Substitutions in a nanobody designed against a Rhizobium N-acetyltransferase

The target is an N-acetyltransferase from Rhizobium: MSTLPHQVPNDPKINSAKVVLIGEIKLHSLNFQDRRASMAVAIYDPALLGKGLGSEAIRLLLQHAFTELKLHRIGIRVLAYNERAIRAYQKCGFVVEGRERETAFVDGKWHDDLMMGLLSTEFLA

The starting nanobody, numbered sequentially rather than by an antibody scheme, is: EVQLVESGGGLVQAGESLRLSCAASGSIADADLVGWYRQPPGKQREGVAAITSDDIKNYAESVKGRFAISKANAKNTVYLQMNSLRPEDTAVYYCKVTGEFKEYWGQGTQVTVSS

Modelled complex:
Amino acid sequence: MSTLPHQVPNDPKINSAKVVLIGEIKLHSLNFQDRRASMAVAIYDPALLGKGLGSEAIRLLLQHAFTELKLHRIGIRVLAYNERAIRAYQKCGFVVEGRERETAFVDGKWHDDLMMGLLSTEFLA
Amino acid sequence: EVQLVESGGGLVQAGESLRLSCAASGSIADADLVGWYRQPPGKQREGVAAITSDDIKNYAESVKGRFAISKANAKNTVYLQMNSLRPEDTAVYYCKVTGEFKEYWGQGTQVTVSS
């Protein structure tokens, strides 16, 4: 059991994506042995994009991830041209960790992704 | 591109106060996050206090009610008022500014709280 690399528990509650009230915000690629997950965010409603609303929803999911799920690290990928999203993530404490060149094909053009991460010890609720 | 210099650290007795300053070489008015982080002896760096571009202030649970973060955009300076200091507050304190999709760190200032 301890020698099996990184088996994900087959628990429906653990594998469930959490949808937060602003668009779709969810955790995926959960790895409880390494205590990490990836976050995906889509904010669809312009009326909810007011002063910090997207950032507040992200912070609530992060609080859940770090306090209830006991995760150590959350990662996120974002198109490098999406300055609004990048700023929202930086407000929440995410840091840029890398850039994947031409990893996305969008509207007939190749675009980079930024890779960002946040550690539980750095998160301020 | 942005240089940060912390000051105001030192040796103090438990229960005393210190005020840390972080002078930035450029504007911090548009920074997404400015804040203070600390590394206690033998431990990982941890967050202490931060201000977002929307002027929302967040604190580590261990410092709530004792520490207060502020910034003066006209002076490109971030402050940390630390009251009721405890020996466990002993650490190197770092200023961080996040903007233009980068993060900038100061070199740190030592705070030592003796009992």
């Amino acid at each position: 059991m301890s020698t099996l690399p990184h088996q994900v528990p087959n628990d429906p509650k653990i594998n469930s994506a959490k949808v937060v009230l602003i668009g779709e915000i969810k955790l995926h690629s959960l790895n409880f042995q390494d205590r990490r997950a990836s976050m995906a965010v889509a904010i669809y409603d312009p009326a909810l994009l007011g002063k910090g609303l997207g950032s507040e929803a992200i912070r609530l999911l992060l609080q859940h991830a770090f306090t209830e799920l006991k995760l150590h690290r959350i990662g996120i990928r974002v198109l490098a041209y999406n300055e609004r999203a990048i700023r929202a993530y930086q407000k929440c404490g995410f840091v840029v960790e890398g850039r994947e060149r031409e990893t996305a094909f969008v509207d007939g053009k190749w675009h980079d992704d930024l890779m960002m991460g946040l550690l539980s010890t750095e998160f301020l609720a | 591109e942005v240089q940060l210099v912390e000051s105001g650290g030192g040796l103090v007795q438990a229960g005393e106060s210190l005020r840390l300053s972080c002078a930035a070489s450029g504007s911090i008015a548009d920074a997404d996050l400015v804040g203070w982080y600390r590394q206690p002896p033998g431990k990982q760096r941890e967050g202490v206090a931060a201000i977002t571009s929307d002027d929302i202030k967040n604190y580590a649970e261990s410092v709530k009610g004792r520490f207060a973060i502020s910034k003066a955009n006209a002076k490109n300076t971030v402050y940390l008022q630390m009251n009721s200091l405890r020996p466990e507050d002993t650490a190197v304190y770092y200023c961080k500014v996040t903007g233009e999709f980068k993060e900038y760190w100061g070199q740190g200032t030592q705070v030592t709280v003796s009992s």

All structures and effects on binding are computed from predicted interfaces, not measured.

1. The first mutant is D32G+S53E+D54T. Binder D32 in CDR1 rests against target R87, while S53 and D54 in CDR2 hold target K91 by a hydrogen bond and a salt bridge, respectively. It ranks far lower than the starting design, which remains the baseline. No reliable pose emerges; disrupted pairing with K91 may contribute, but no substitution is isolated.

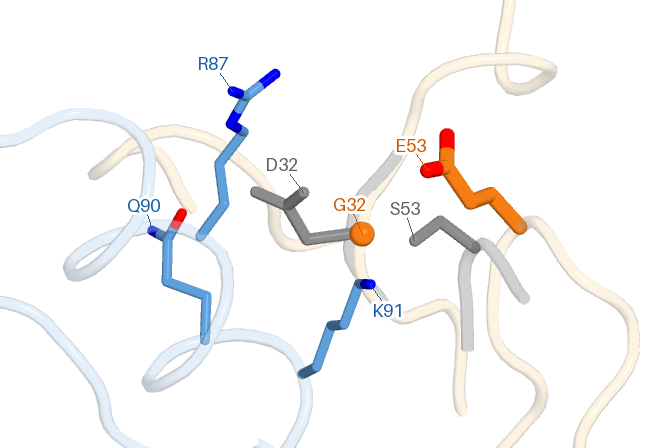
D32G and S53E overlaid on the baseline pose near target R87, Q90 and K91, with old side chains gray, new ones orange and target residues blue. The close-ups each come from a single predicted structure, whose polar contacts are dashed; only those that persist from model to model count as bonds in the text.

2. S53T+F101L+K102V alters the serine bonded to target K91 and two CDR3 residues: F101, which lies against target E83 and I86, and K102, which grazes target Q90. Predicted affinity is much lower. The binder's placement is too uncertain to suggest a cause.

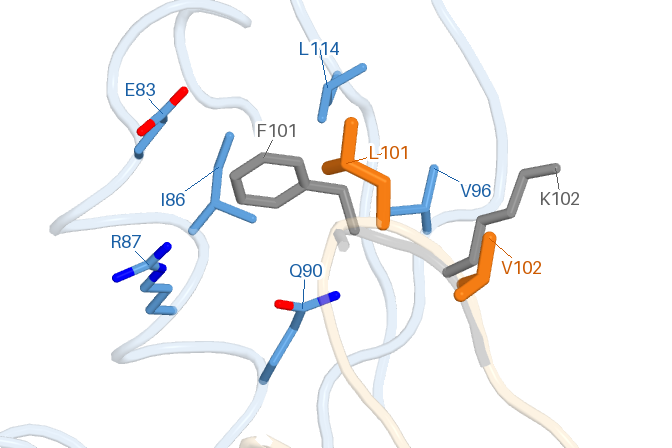
F101L and K102V near target E83, I86 and Q90.

3. L33N replaces a CDR1 leucine in light contact with target Q90, K91 and G93. Computed binding goes down sharply, leaving no dependable pose. Such slight contacts do not explain the loss; the leucine may instead support the loop's shape.

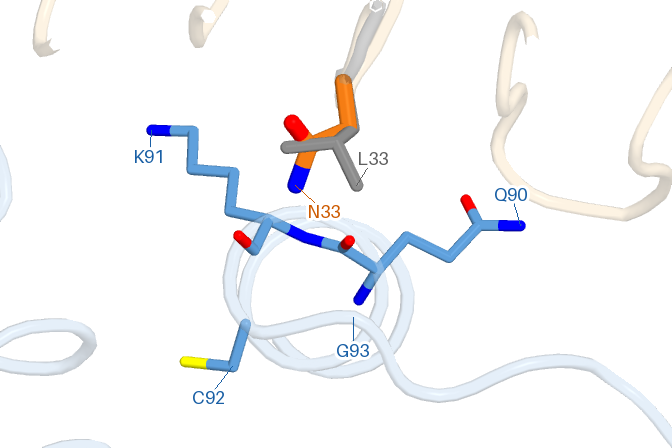
L33N overlaid on the baseline pose beside target Q90, K91 and G93.

4. D54N turns the aspartate paired with target K91 into a neutral amide. The calculation strongly disfavors it. New contacts cannot be assigned, but since the two side chains are similar in size, the negative charge probably matters.

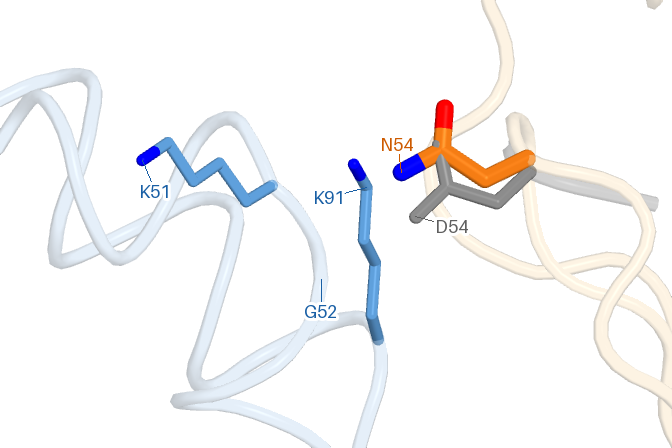
D54N with target K51, G52 and K91.

5. D54E lengthens the same partner of target K91 by one methylene, keeping its charge. This mutant ranks lower, and its pose is uncertain. The loss is milder than with asparagine, suggesting that charge helps but the carboxylate's position also counts.

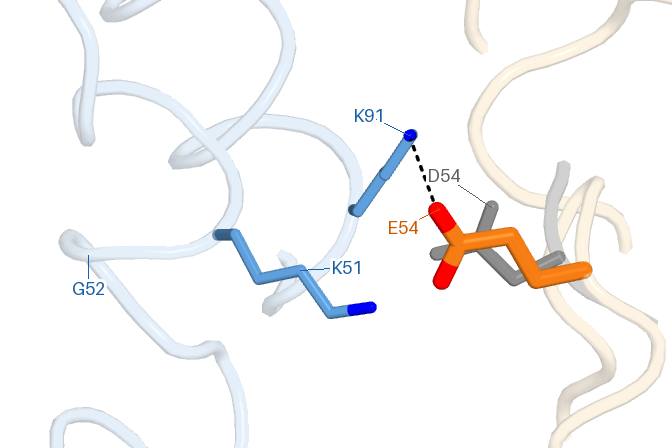
D54E with target K51, G52 and K91.

6. D32W+N58F+K102N changes the binder's contacts with target R87 and Q90, along with CDR2 residue N58, which hydrogen-bonds to target R59 and touches L124. The combination is computed to be highly unfavorable. No trustworthy pose results; two bulky rings may fit poorly where small polar groups sat.

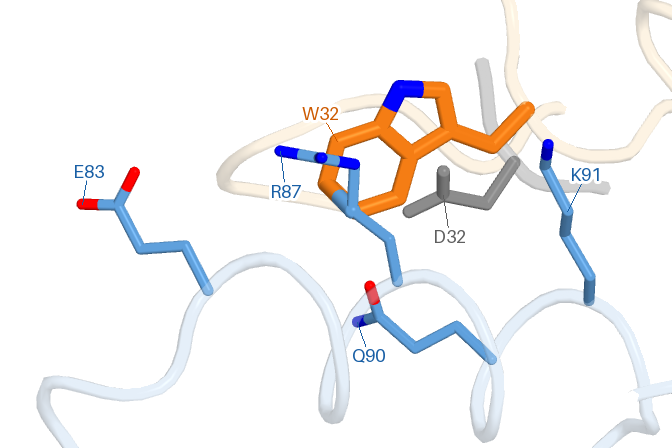
D32W near target R87, Q90 and K91.

7. E103D shortens the CDR3 glutamate lying against V95 on a target strand. Predicted affinity is far lower, with no settled pose. Aspartate may hold its charge too near the nonpolar valine while offering it less hydrocarbon.

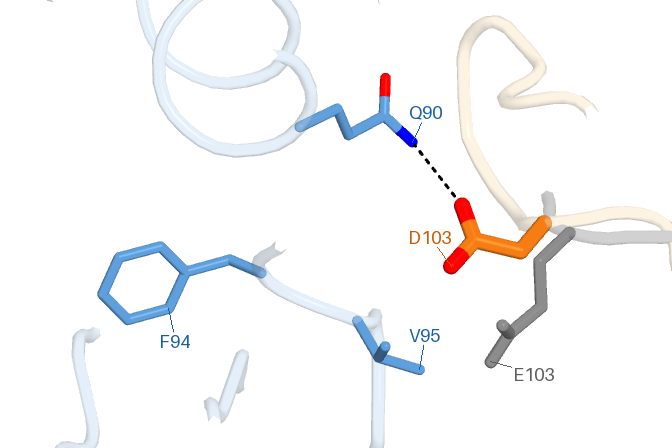
E103D beside target Q90, F94 and V95.

8. E103S replaces that glutamate beside target V95 with a small, neutral residue. The mutant ranks higher and becomes the baseline. Serine only brushes V95, but binder D32 gains a salt bridge to target R87 and a hydrogen bond to Q90. Given the aspartate result, removing the charge, rather than shortening alone, probably lets the binder seat better.

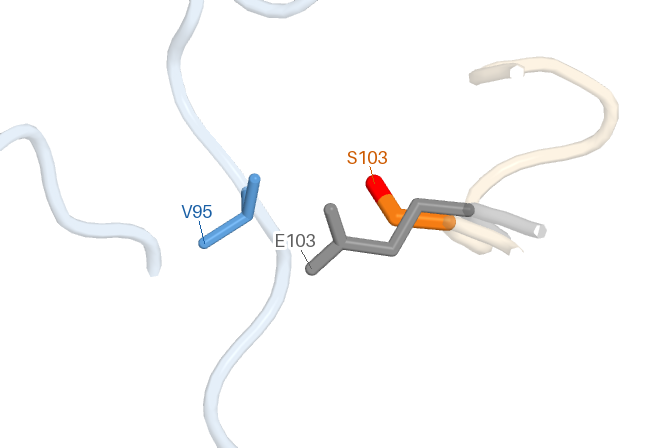
E103S beside target V95.

9. In T52D+T98I+E100G, CDR2 residue T52 lightly contacts target K91, while in CDR3, T98 rests on target Q90 and E100 grazes it. Computed binding goes up, and all three substitutions are carried forward. D52 sits against K91, I98 spans target Q90, G93 and V95, and G100 stays peripheral. Binder K96 gains a salt bridge to target E122, and binder D32 and N58 reach target K91 and A125, respectively. An acid near the lysine and broader nonpolar contact are both plausible, but inseparable, causes.

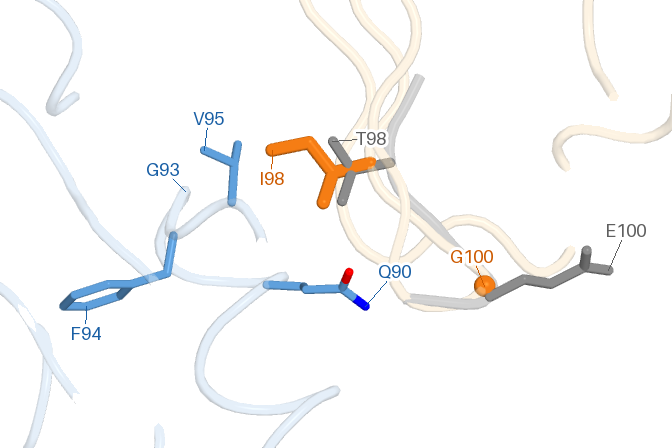
T98I and E100G near target Q90, G93 and V95.

10. D54A+Y59T+I98L alters the acid bridging to target K91, a CDR2 tyrosine skimming target L124, and the isoleucine covering target Q90, G93 and V95. It ranks far below the baseline and cannot be placed reliably. Losing D54 could suffice, judging from its single substitutions, so leucine's own effect is unknown.

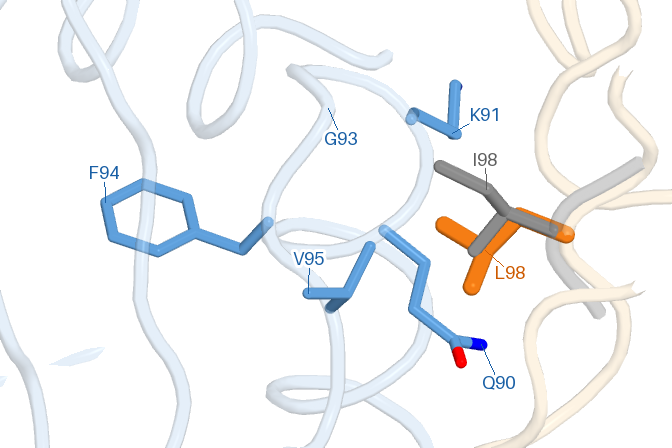
I98L overlaid on the baseline pose near target Q90, G93 and V95.

11. F101L removes the ring lying against target E83 and I86, at a position whose backbone hydrogen-bonds to target Q90. Predicted affinity is essentially unchanged, and the baseline keeps phenylalanine. Leucine retains the bond and the I86 contact, trading E83 for target V96 and L114. Another hydrophobic side chain can apparently stand in for the ring.

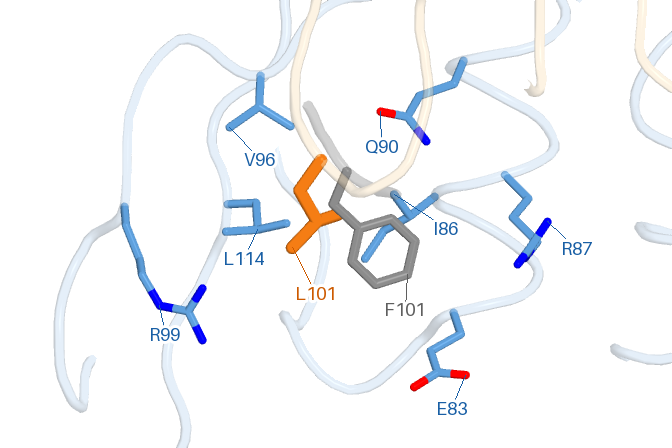
F101L among target E83, I86, Q90, V96 and L114.

12. K96M+G99L+G100P replaces the CDR3 lysine paired with target E122 and two glycines at the edge of target Q90. Computed binding drops steeply, and the pose is unresolved. Methionine cannot form the salt bridge, and leucine and proline restrict the backbone; either effect could be responsible.

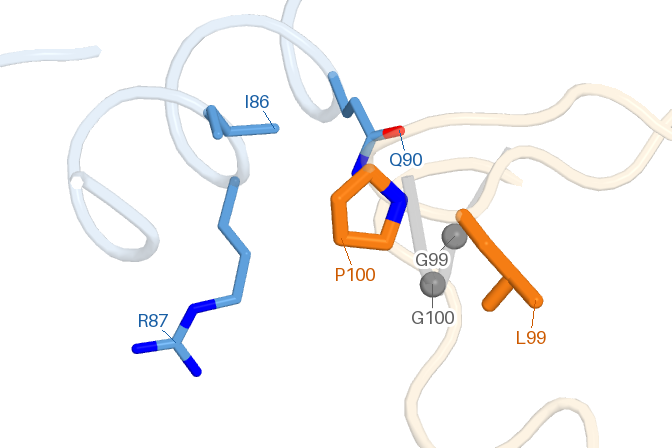
G99L and G100P overlaid on the baseline pose near target I86, R87 and Q90.

13. G99I changes just one of those glycines bordering target Q90. It is strongly disfavored by the calculation. Isoleucine finds no consistent partner, and binder D32, K96 and I98 lose their contacts with target K91, E122 and V95, respectively. Such scattered losses suggest that glycine permits a CDR3 conformation on which the wider interface depends.

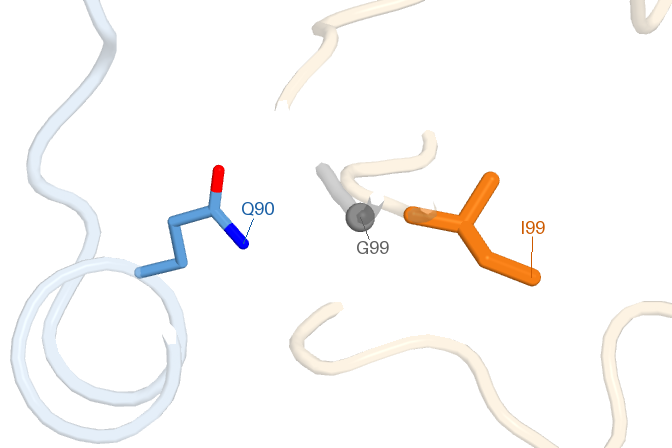
G99I beside target Q90.

14. S53W+N58M+F101Y enlarges three binder residues. S53 now only grazes target K91, N58 touches target L124 and bonds to the A125 backbone, and F101 meets target E83 and I86. The mutant ranks much lower. W53 rests on K91, M58 adds target R59 but loses the hydrogen bond, and Y101 loses E83 while keeping I86 and its bond to Q90. These modest changes do not clearly explain so large a fall.

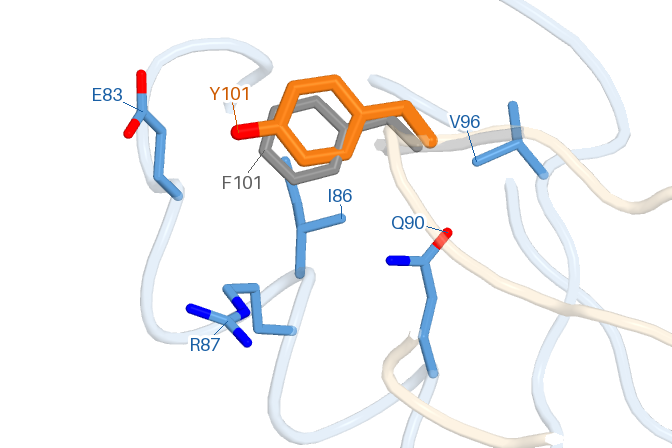
F101Y near target E83, I86 and Q90.

15. D32N+L33S+F101G alters the aspartate against target R87, Q90 and K91, its lightly engaged neighbor, and the ring on target E83 and I86. Predicted affinity is lower. N32 keeps the Q90 hydrogen bond but loses K91, S33 merely brushes Q90, and G101 gives up E83 and I86. Binder K96 and S103 also lose target E122 and V95. Removing hydrophobic bulk may loosen the interface, although the lost charge could contribute.

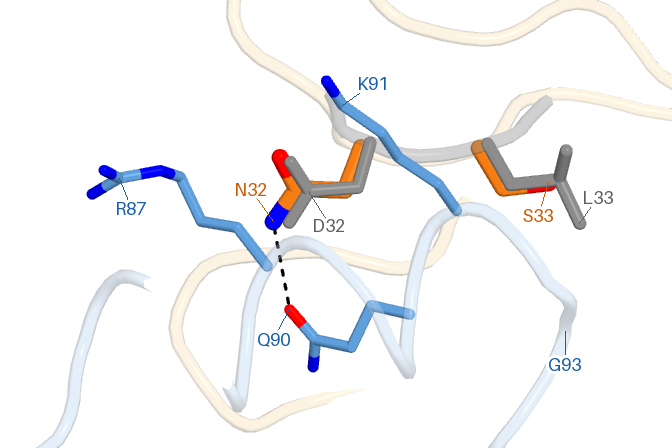
D32N and L33S near target R87, Q90 and K91.

16. Y59K puts a positive charge in place of the CDR2 tyrosine skimming target L124. The substitution is computed to be neutral and is not retained. Lysine touches L124 just as lightly, suggesting that this position contributes little.

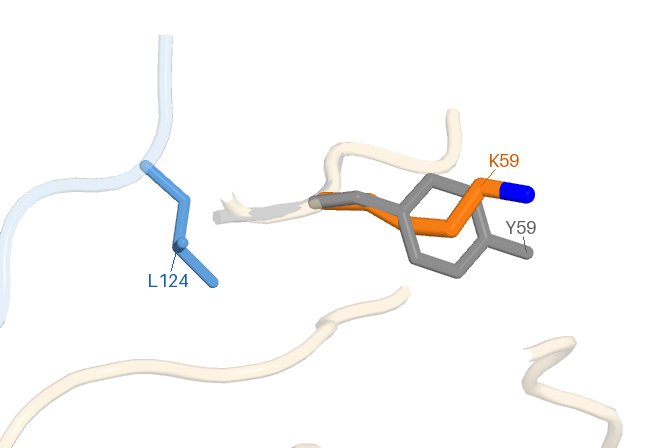
Y59K beside target L124.

17. N58R replaces the asparagine that contacts target L124 and A125 and bonds to the latter's backbone. The calculation favors it, making this the new baseline. Arginine gives up A125 and lies against target R59 and L124. Its long side chain may pack well enough to offset the nearby positive charge of R59, though the contacts do not fully explain the gain.

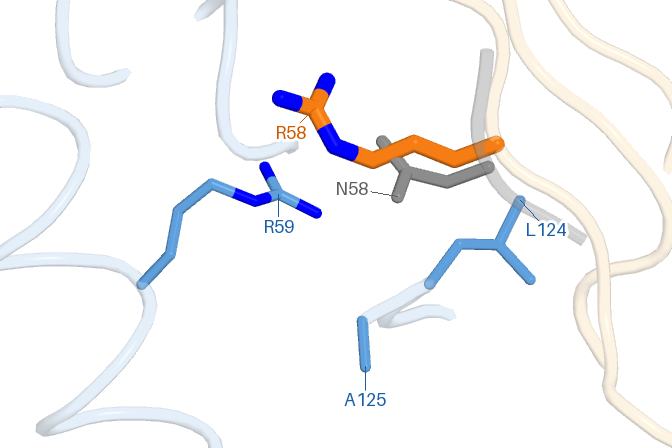
N58R with target R59, L124 and A125.

18. D32Y+R58Y+F101Y places tyrosines at the binder positions facing target R87, Q90 and K91; R59 and L124; and E83 and I86. Computed binding goes down. Y32 keeps its neighbors but loses the R87 salt bridge and Q90 hydrogen bond, and Y101 again loses E83. These losses may outweigh the new hydrogen bond from Y58 to R59 and its contact with target A125.

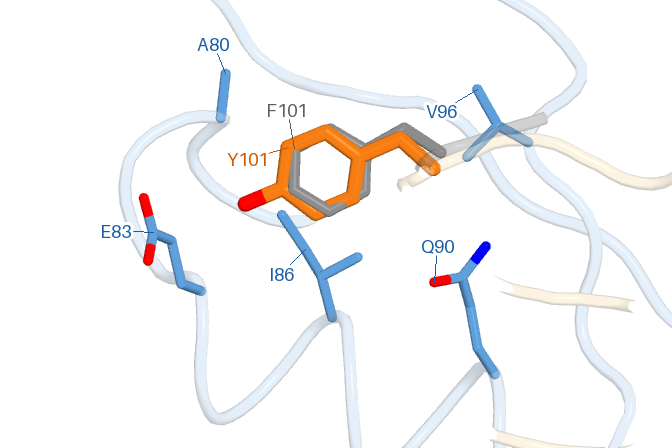
F101Y near target A80, E83, I86 and Q90.

19. D30E extends a CDR1 aspartate in marginal contact with target R87. It ranks about level with the baseline, which stays as it is. Glutamate remains equally marginal, probably because this position lies at the rim of the interface.

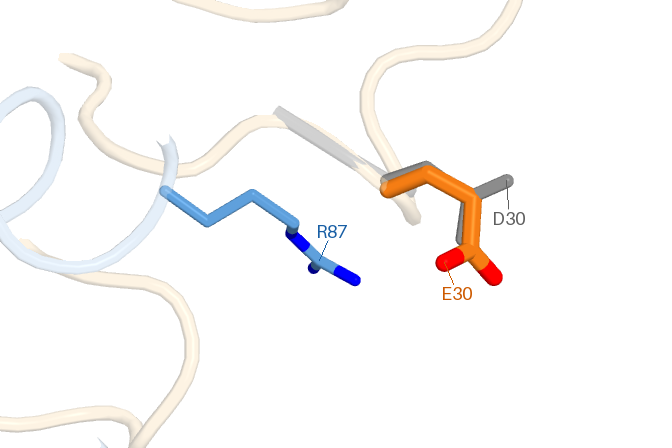
D30E beside target R87.

The best design, T52D+N58R+T98I+E100G+E103S, ranks far higher than the start and has a confidently predicted interface: EVQLVESGGGLVQAGESLRLSCAASGSIADADLVGWYRQPPGKQREGVAAIDSDDIKRYAESVKGRFAISKANAKNTVYLQMNSLRPEDTAVYYCKVIGGFKSYWGQGTQVTVSS

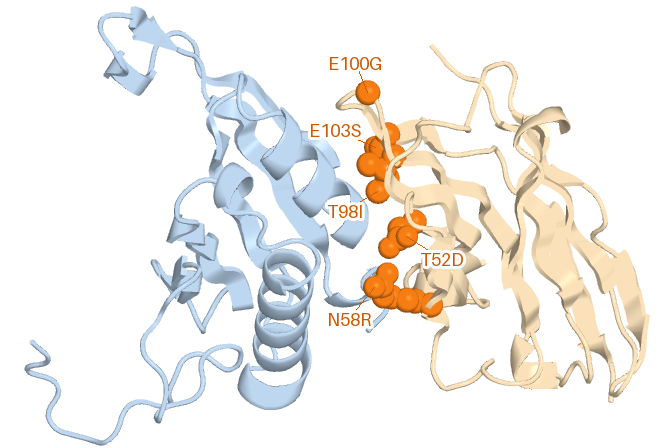
The final complex, with the target pale blue, the binder pale orange and side chains differing from the start as orange spheres.

The predictions favor short acidic side chains facing the target helix that bears R87, Q90 and K91. Binder D32, D52 and D54 fill this role, and at position 54 both charge and length appear to matter. In CDR3, the favored design has isoleucine at 98 reaching target V95, phenylalanine or leucine at 101 against target I86, a small neutral residue at 103, and lysine at 96 paired with target E122. Arginine is preferred to asparagine at binder position 58, beside target R59 and L124. The framework also takes part: Y37 and W105 rest against target E122, and the backbones of R45 and G47 bond to target T121.

The predictions argue against an acid at binder position 103 and against the tested replacements of D54, L33 and G99, even though the last two make little direct contact. Mutants with new aromatic residues at 32, 53 or 58 also rank lower, although these substitutions are only examined in combination.